# Reading the interface of a minibinder against Cas2

The starting design is a helical minibinder of 93 residues, set against bacterial CRISPR-associated endoribonuclease Cas2. All structures and binding outcomes here are computed predictions, untested by experiment.

Target sequence: MWIYVMFDLPTNTKAQRKAAAGFRHDLIKDGFQMMQFSVYIRHCATGENALVHINRVEAMVPAEGIVTVLKVTDRQFSDTRTFVGRKTTPPPPAPLQLELF

Starting binder sequence: SEEEKREKLEREVRRLEKEFESLERYADRYSPEELKKLLLPLVEDVEVFFGLSDESAQYFIKEIKSAESIDELKRILARIRSAFRSLVKKKRQ

Here is the predicted structure of the unmutated complex.
Amino acid sequence: MWIYVMFDLPTNTKAQRKAAAGFRHDLIKDGFQMMQFSVYIRHCATGENALVHINRVEAMVPAEGIVTVLKVTDRQFSDTRTFVGRKTTPPPPAPLQLELF
Amino acid sequence: SEEEKREKLEREVRRLEKEFESLERYADRYSPEELKKLLLPLVEDVEVFFGLSDESAQYFIKEIKSAESIDELKRILARIRSAFRSLVKKKRQ
Repeated sequence: MWIYVMFDLPTNTKAQRKAAAGFRHDLIKDGFQMMQFSVYIRHCATGENALVHINRVEAMVPAEGIVTVLKVTDRQFSDTRTFVGRKTTPPPPAPLQLELF
Repeated sequence: SEEEKREKLEREVRRLEKEFESLERYADRYSPEELKKLLLPLVEDVEVFFGLSDESAQYFIKEIKSAESIDELKRILARIRSAFRSLVKKKRQ
């Protein structure tokens, strides 16, 4: 199972920036990695394991903003297609913070 | 414990240094708008985890949002990294 966490969090005030950075940090500590801007992913061995992490994400959600969680199978994840605009060069894949695991 | 606090600090330092290194190495591969989206969270992390002042953070955010070229953004990135390293030195004592 793979979990996608997609969010839109306000960052106009210091308090909002603290909440947004805290949320991103909490995701990383829980084993998520950034797939692209505001989209984080995690592999989970089972559906039960995925539910544990989904429940943790719910508890991490800041007071302001929107967080959407999508659970997919390993097959659906491997079938994911990424398209890059011809004026855009994708950055090389890099682990966000492997030391946090 | 102090050992746990030091270890957590060094993990965050390594995490941000990897992000700075990646952005500096590959900056020319982004459009200005893409690079802005990557720089803004970086300022937020330096502010929240390393104590960049609100005044400095807002100044960097304003500069990033108003930049029109990759070259401007690369100069801003270098200044953010310099501020980060200064703050790391203070936290290490």

The binder's second helix lies along a positively charged target helix. Binder E44 and D45 form salt bridges with target R24, while binder E47 and, from helix 3, D54 pair with target R17. Binder V48 and F49 sit against target A21, and binder K37 and P41 meet target F37 in a loop. From helix 1, E12 hydrogen-bonds to target H25 and R29 reaches target T89.

Each mutant is built from and compared with the parent, the best design so far.

## 1. E44P and K65S

E44P with K65S gives a large predicted loss. In the parent, binder E44 touches target T11 and R17 and pairs with R24, while binder K65 only grazes target N12. The mutant cannot be placed confidently. Proline lacks a backbone amide hydrogen and may distort helix 2, though its effect is not isolated.

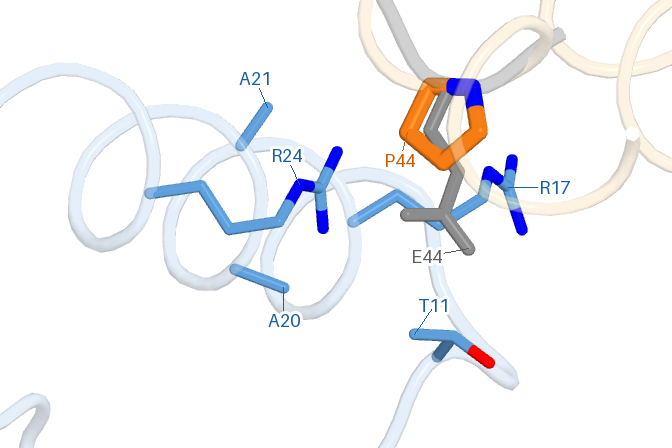
E44P, with the old side chain gray, the new one orange, and target residues including T11, R17 and R24 blue. Here and below, any dashes link polar atoms that lie close in one sampled model; the discussion ignores those that don't recur across predictions.

## 2. E12S and R29K

E12S and R29K leave predicted affinity about the same, and the parent stays. The short serine gives up the hydrogen bond to target H25, while lysine keeps a backbone hydrogen bond to target T89. Binder Y30 gains contact with target P92. The H25 bond appears dispensable or compensated.

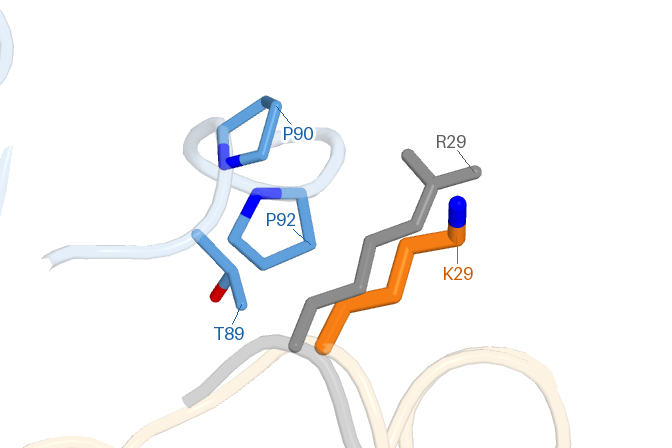
R29K beside target T89, P90 and P92.

## 3. R29N and D45A

The mutant carrying R29N and D45A is predicted to bind worse. Binder R29 normally meets target T89 backbone to backbone, and binder D45 pairs with target R24. No reliable pose emerges. Alanine cannot form that salt bridge, a plausible cost, but the asparagine may contribute too.

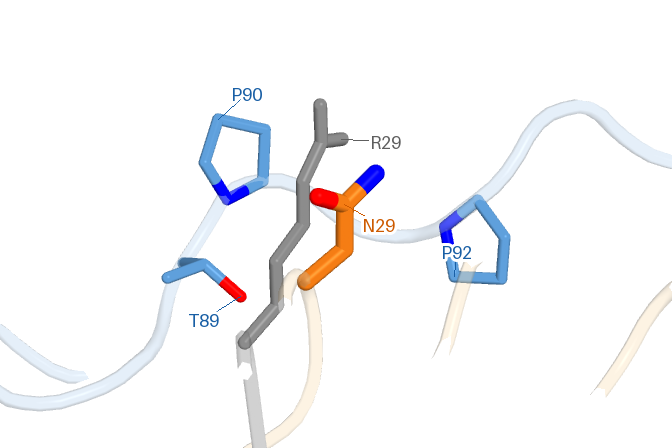
R29N with target T89, P90 and P92.

## 4. K37Y and E44D

Together, K37Y and E44D underperform in silico. The parent lays K37 against target F37 and extends E44 to target R17 and R24; the mutant's placement is uncertain. Aspartate keeps the charge but is shorter and less suited to a helix, while tyrosine adds bulk. Either could unsettle helix 2.

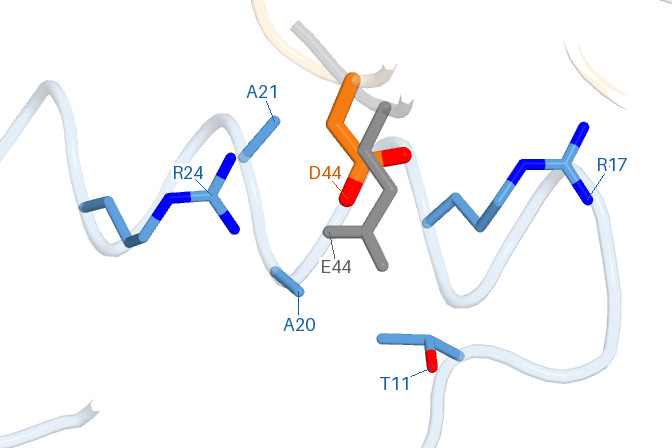
E44D among target T11, R17 and R24.

## 5. K18E and Q58A

Predicted affinity is lower with K18E and Q58A. Binder K18, in helix 1, has no stable target partner, and Q58, in helix 3, only brushes target R17. The mutant has no dependable pose, and these sparse contacts do not explain the loss.

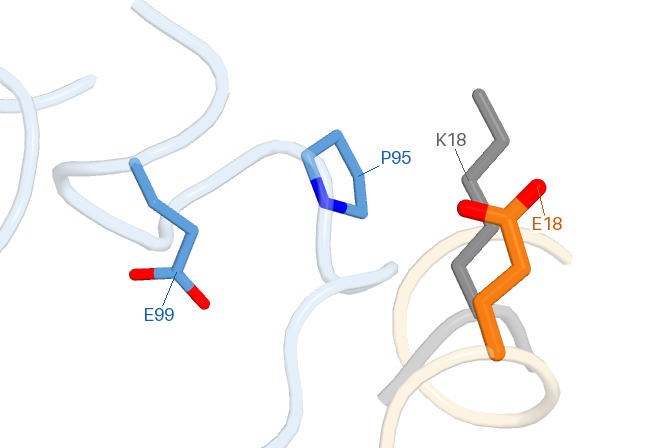
Binder K18E near target P95 and E99.

## 6. E12P and R15H

E12P with R15H makes little difference to predicted binding, so neither is kept. These helix 1 positions trade contacts around target H25, including a hydrogen bond, for glancing ones around target L98. Binder D45 now hydrogen-bonds to H25 and binder Y30 meets target P92, perhaps offsetting what is lost.

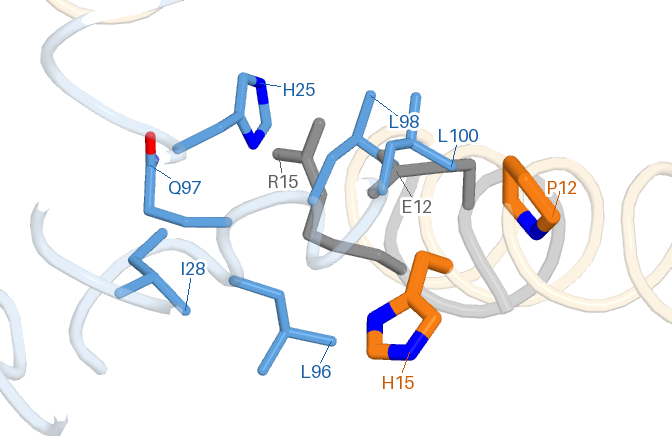
R15H and E12P with target H25, I28, L96, Q97 and L98.

## 7. R29Q and E44N

R29Q and E44N roughly match the parent in silico and are set aside. Binder Q29 contacts target P92 in place of T89, joined there by binder Y30. Binder N44 still lies against target R17 but has no salt bridge to R24, suggesting that position 44 need not be charged.

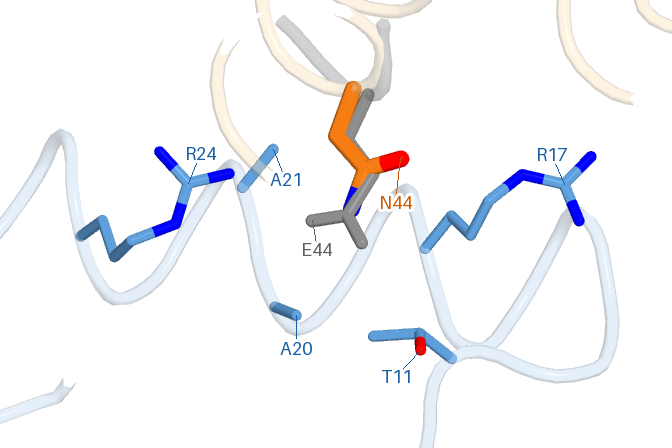
E44N facing target T11, R17 and R24.

## 8. L38F and P41E

L38F with P41E brings a predicted gain and becomes the parent. In helix 2, L38 has no lasting target contact, whereas the larger F38 reaches target M34 and F37. Binder E41 retains proline's contact with F37 and adds a salt bridge to target R24, and the pose shifts. An aromatic ring suits this nonpolar patch, and removing proline may steady the helix, but the credit cannot be divided.

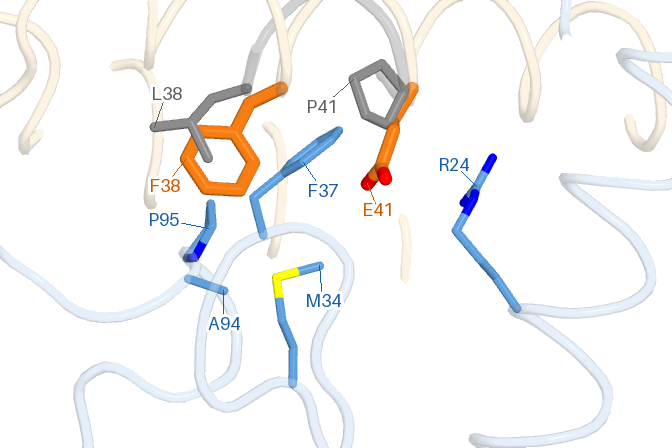
P41E and L38F with target R24, M34, F37 and P95.

## 9. E19W and E47D

E19W and E47D are predicted to weaken binding greatly. Binder E19, in helix 1, has no consistent target contact, while E47 pairs with target R17. The mutant cannot be positioned reliably. Aspartate may be too short for that pairing, or tryptophan may be hard to accommodate.

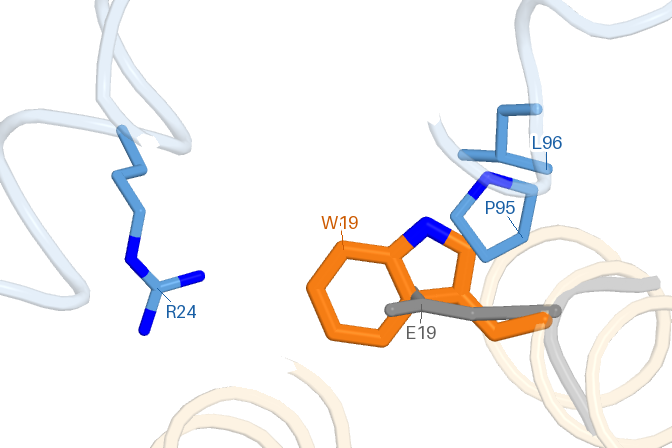
E19W, laid onto the parent's pose, near target R24, P95 and L96.

## 10. K8N and Q58I

Predicted binding is essentially unchanged by K8N and Q58I, and the parent stands. Binder position 8 engages the target in neither design, and I58 loses glutamine's faint contacts with target N12 and R17. Binder D54 switches its salt bridge from target R17 to K14, possibly an even trade.

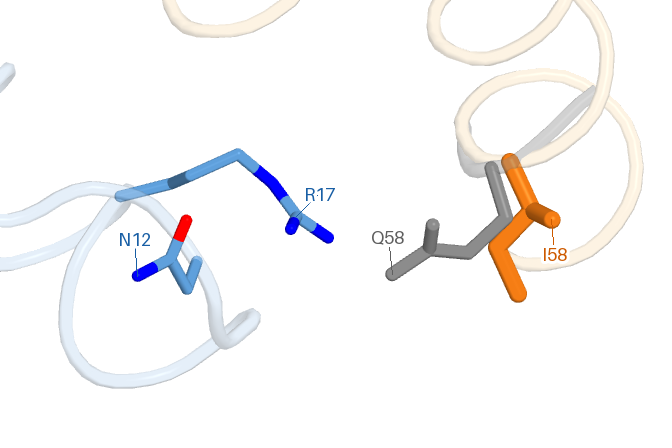
Q58I beside target N12 and R17.

## 11. L23Q and E41H

With L23Q and E41H, the mutant is predicted to bind far worse. Binder H41 still touches target R24 and F37, but the salt bridge is gone, and a rigid, polar ring may offer little in return. Binder position 23 has no stable target contact in either design, although glutamine could disturb the binder's own packing.

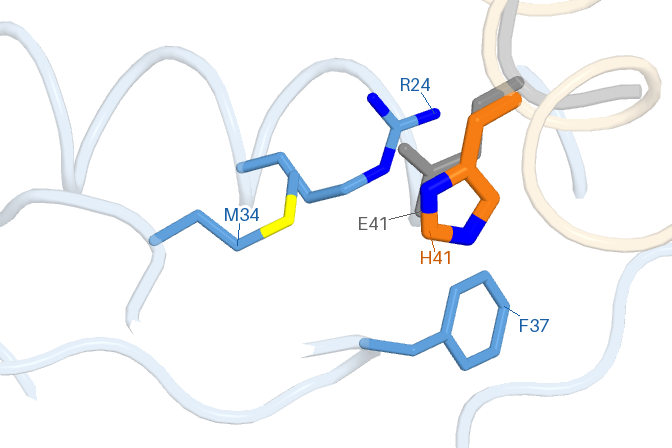
E41H against target R24, M34 and F37.

## 12. E41L and E47A

A large predicted loss follows E41L and E47A. These remove two acids from helix 2, one paired with target R24 and the other with target R17, and no convincing pose remains. Taking a partner from both arginines at once may be too costly, though the separate effects are unknown.

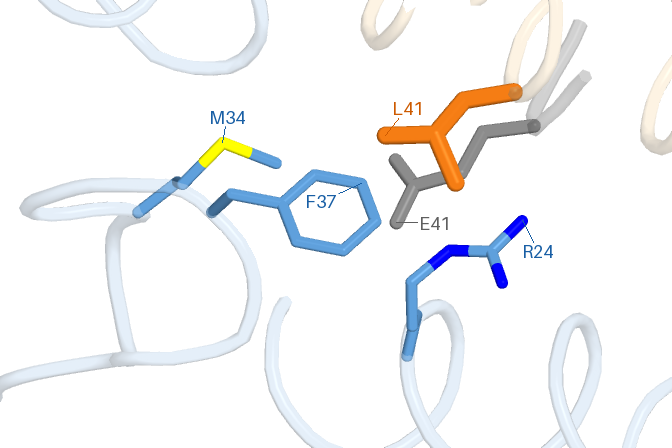
E41L with target R24, M34 and F37.

## 13. D54E and Q58L

D54E with Q58L is predicted to strengthen binding greatly, and both are carried forward. Like aspartate, binder E54 lies against target K14 and pairs with R17, while binder L58 only skims R17. Elsewhere, binder Y26 gains contact with target P93. The local contacts change too little to explain the gain. Glutamate's longer reach may improve the pairing, and both new residues may stabilize helix 3.

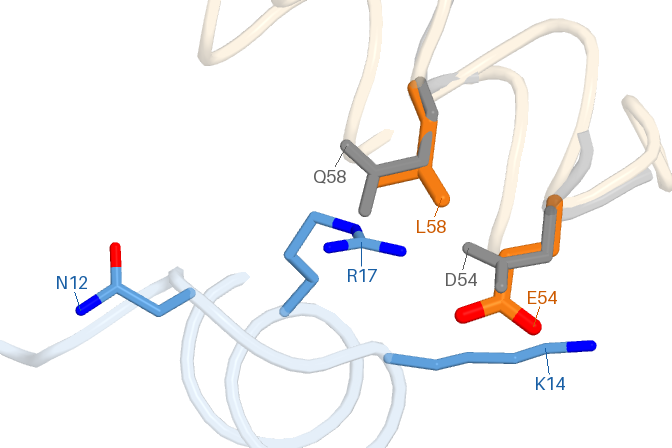
D54E and Q58L beside target N12, K14 and R17.

## 14. R14V and E54Y

Predicted affinity is much lower with R14V and E54Y. Binder position 14, in helix 1, holds no target contact before or after. Binder Y54 stays against target K14 but cannot form the salt bridge to R17, making the missing charge the likelier cause.

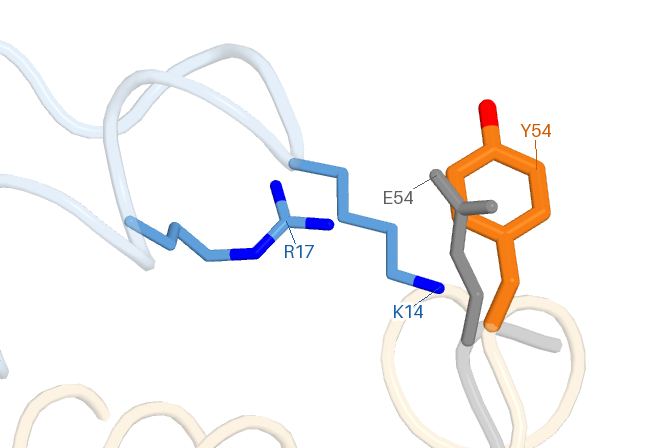
E54Y with target K14 and R17.

## 15. Y30R and E54L

The Y30R and E54L mutant underperforms by a wide margin in silico. In the parent, loop residue Y30 rests on target P92 and E54 pairs with target R17; the mutant's pose is unresolved. Leucine removes an acid and arginine adds positive charge, and either could be unfavorable against a basic target surface.

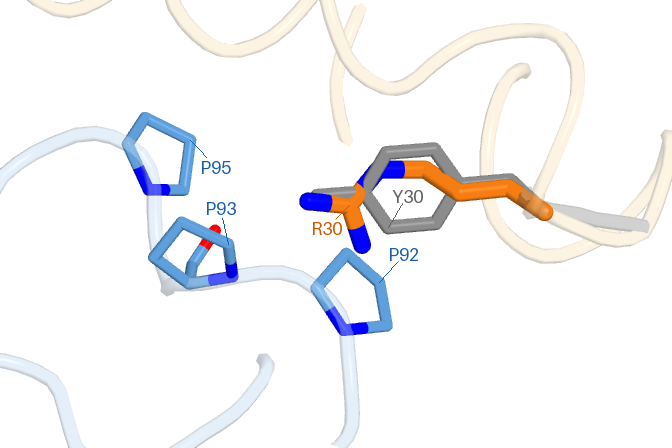
Y30R, laid onto the parent's pose, near target P92, P93 and P95.

## 16. Y30F and F49N

Y30F and F49N produce a large predicted loss. Binder F30 lets go of target P92, and binder N49 loses phenylalanine's contacts with target A21 and H25. As the pose shifts, binder L23 and Y26 leave target P95 and P93, while binder E47 meets target K14. A small polar amide probably replaces the ring at 49 poorly, but the lost tyrosine hydroxyl may also matter.

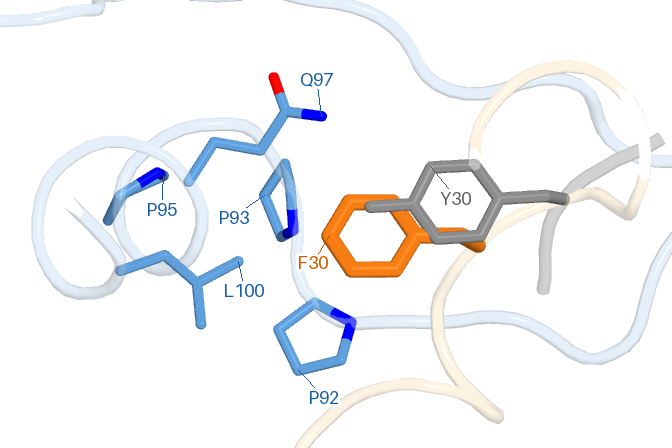
Y30F alongside target P92, P93 and P95.

## 17. K8N and E44Y

K8N with E44Y is predicted to bind about as well as the parent, which is retained. Binder position 8 again has no target partner. Binder Y44 loses the salt bridge to target R24 but keeps contact with target T11 and R17 and adds a hydrogen bond to T11, which may compensate.

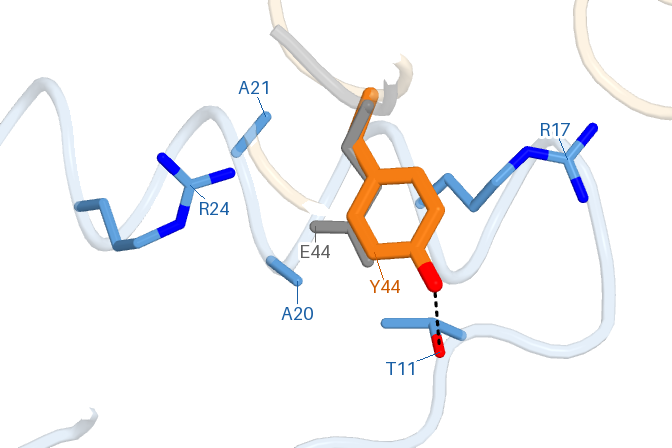
E44Y among target T11, R17 and R24.

## 18. Y26W and E41M

Y26W and E41M are about neutral in silico and are not adopted. Binder W26 loses contact with target P93. Binder M41 gives up the salt bridge yet still lies against target R24 and F37, and it also reaches M34. Flexible nonpolar packing may therefore stand in for charge here.

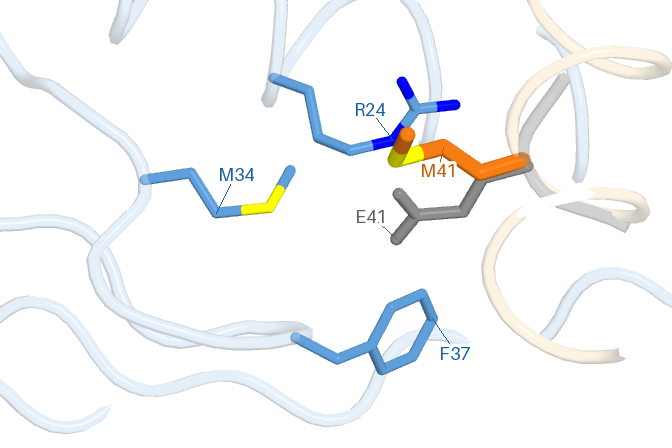
E41M beside target R24, M34 and F37.

## 19. R14Q and F49E

R14Q with F49E is predicted to weaken binding sharply. Binder position 14 remains without a target contact. Binder E49 hydrogen-bonds to target H25, as do binder R15 and D45, but it loses target A21. The pose moves, pulling binder S22, L23 and Y26 off target P95 and P93. The new polar bonds apparently cannot replace the lost packing.

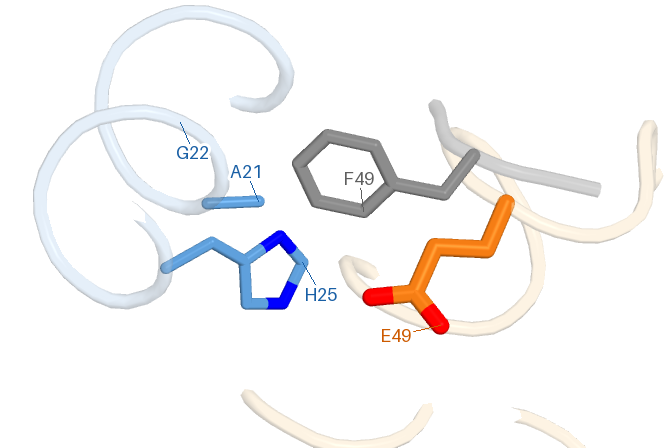
F49E with target A21, G22 and H25.

## The final design

The best design is mutant 13, which carries L38F, P41E, D54E and Q58L. Its interface is confidently modelled, and it is predicted to bind far better than the start.

Final binder sequence: SEEEKREKLEREVRRLEKEFESLERYADRYSPEELKKFLLELVEDVEVFFGLSEESALYFIKEIKSAESIDELKRILARIRSAFRSLVKKKRQ

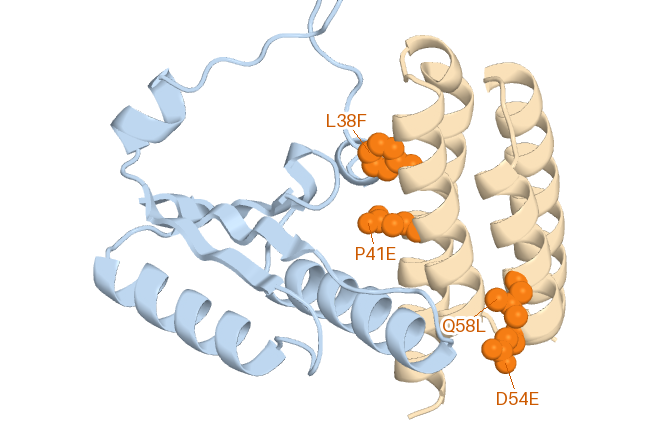
The whole final complex, with the target pale blue, the binder pale orange, and side chains that differ from the start as orange spheres.

## What this target wants from a binder

The predictions favor acids facing the target's basic helix: binder E47 and E54 for target R17, and binder E41 and D45 for target R24. Every mutant altering 45 or 47, or removing the charge at 54, underperforms in silico. Position 41 also accepts methionine, and position 44 tolerates asparagine or tyrosine, so salt bridges appear to differ in importance.

They also favor nonpolar packing around those charges: binder F38 against target M34, F37 and P95, and binder F49 against target A21 and H25. Helix 1 and the following loop cover target P92, P93 and P95, with some latitude at binder positions 26 and 29. Leucine at 58 accompanies the largest predicted gain despite minimal contact.

The predictions disfavor proline or aspartate at binder position 44, asparagine or glutamate at 49, and the tested pairs with histidine or leucine at 41. Because every mutant carries two substitutions, each of these single-position preferences remains an inference.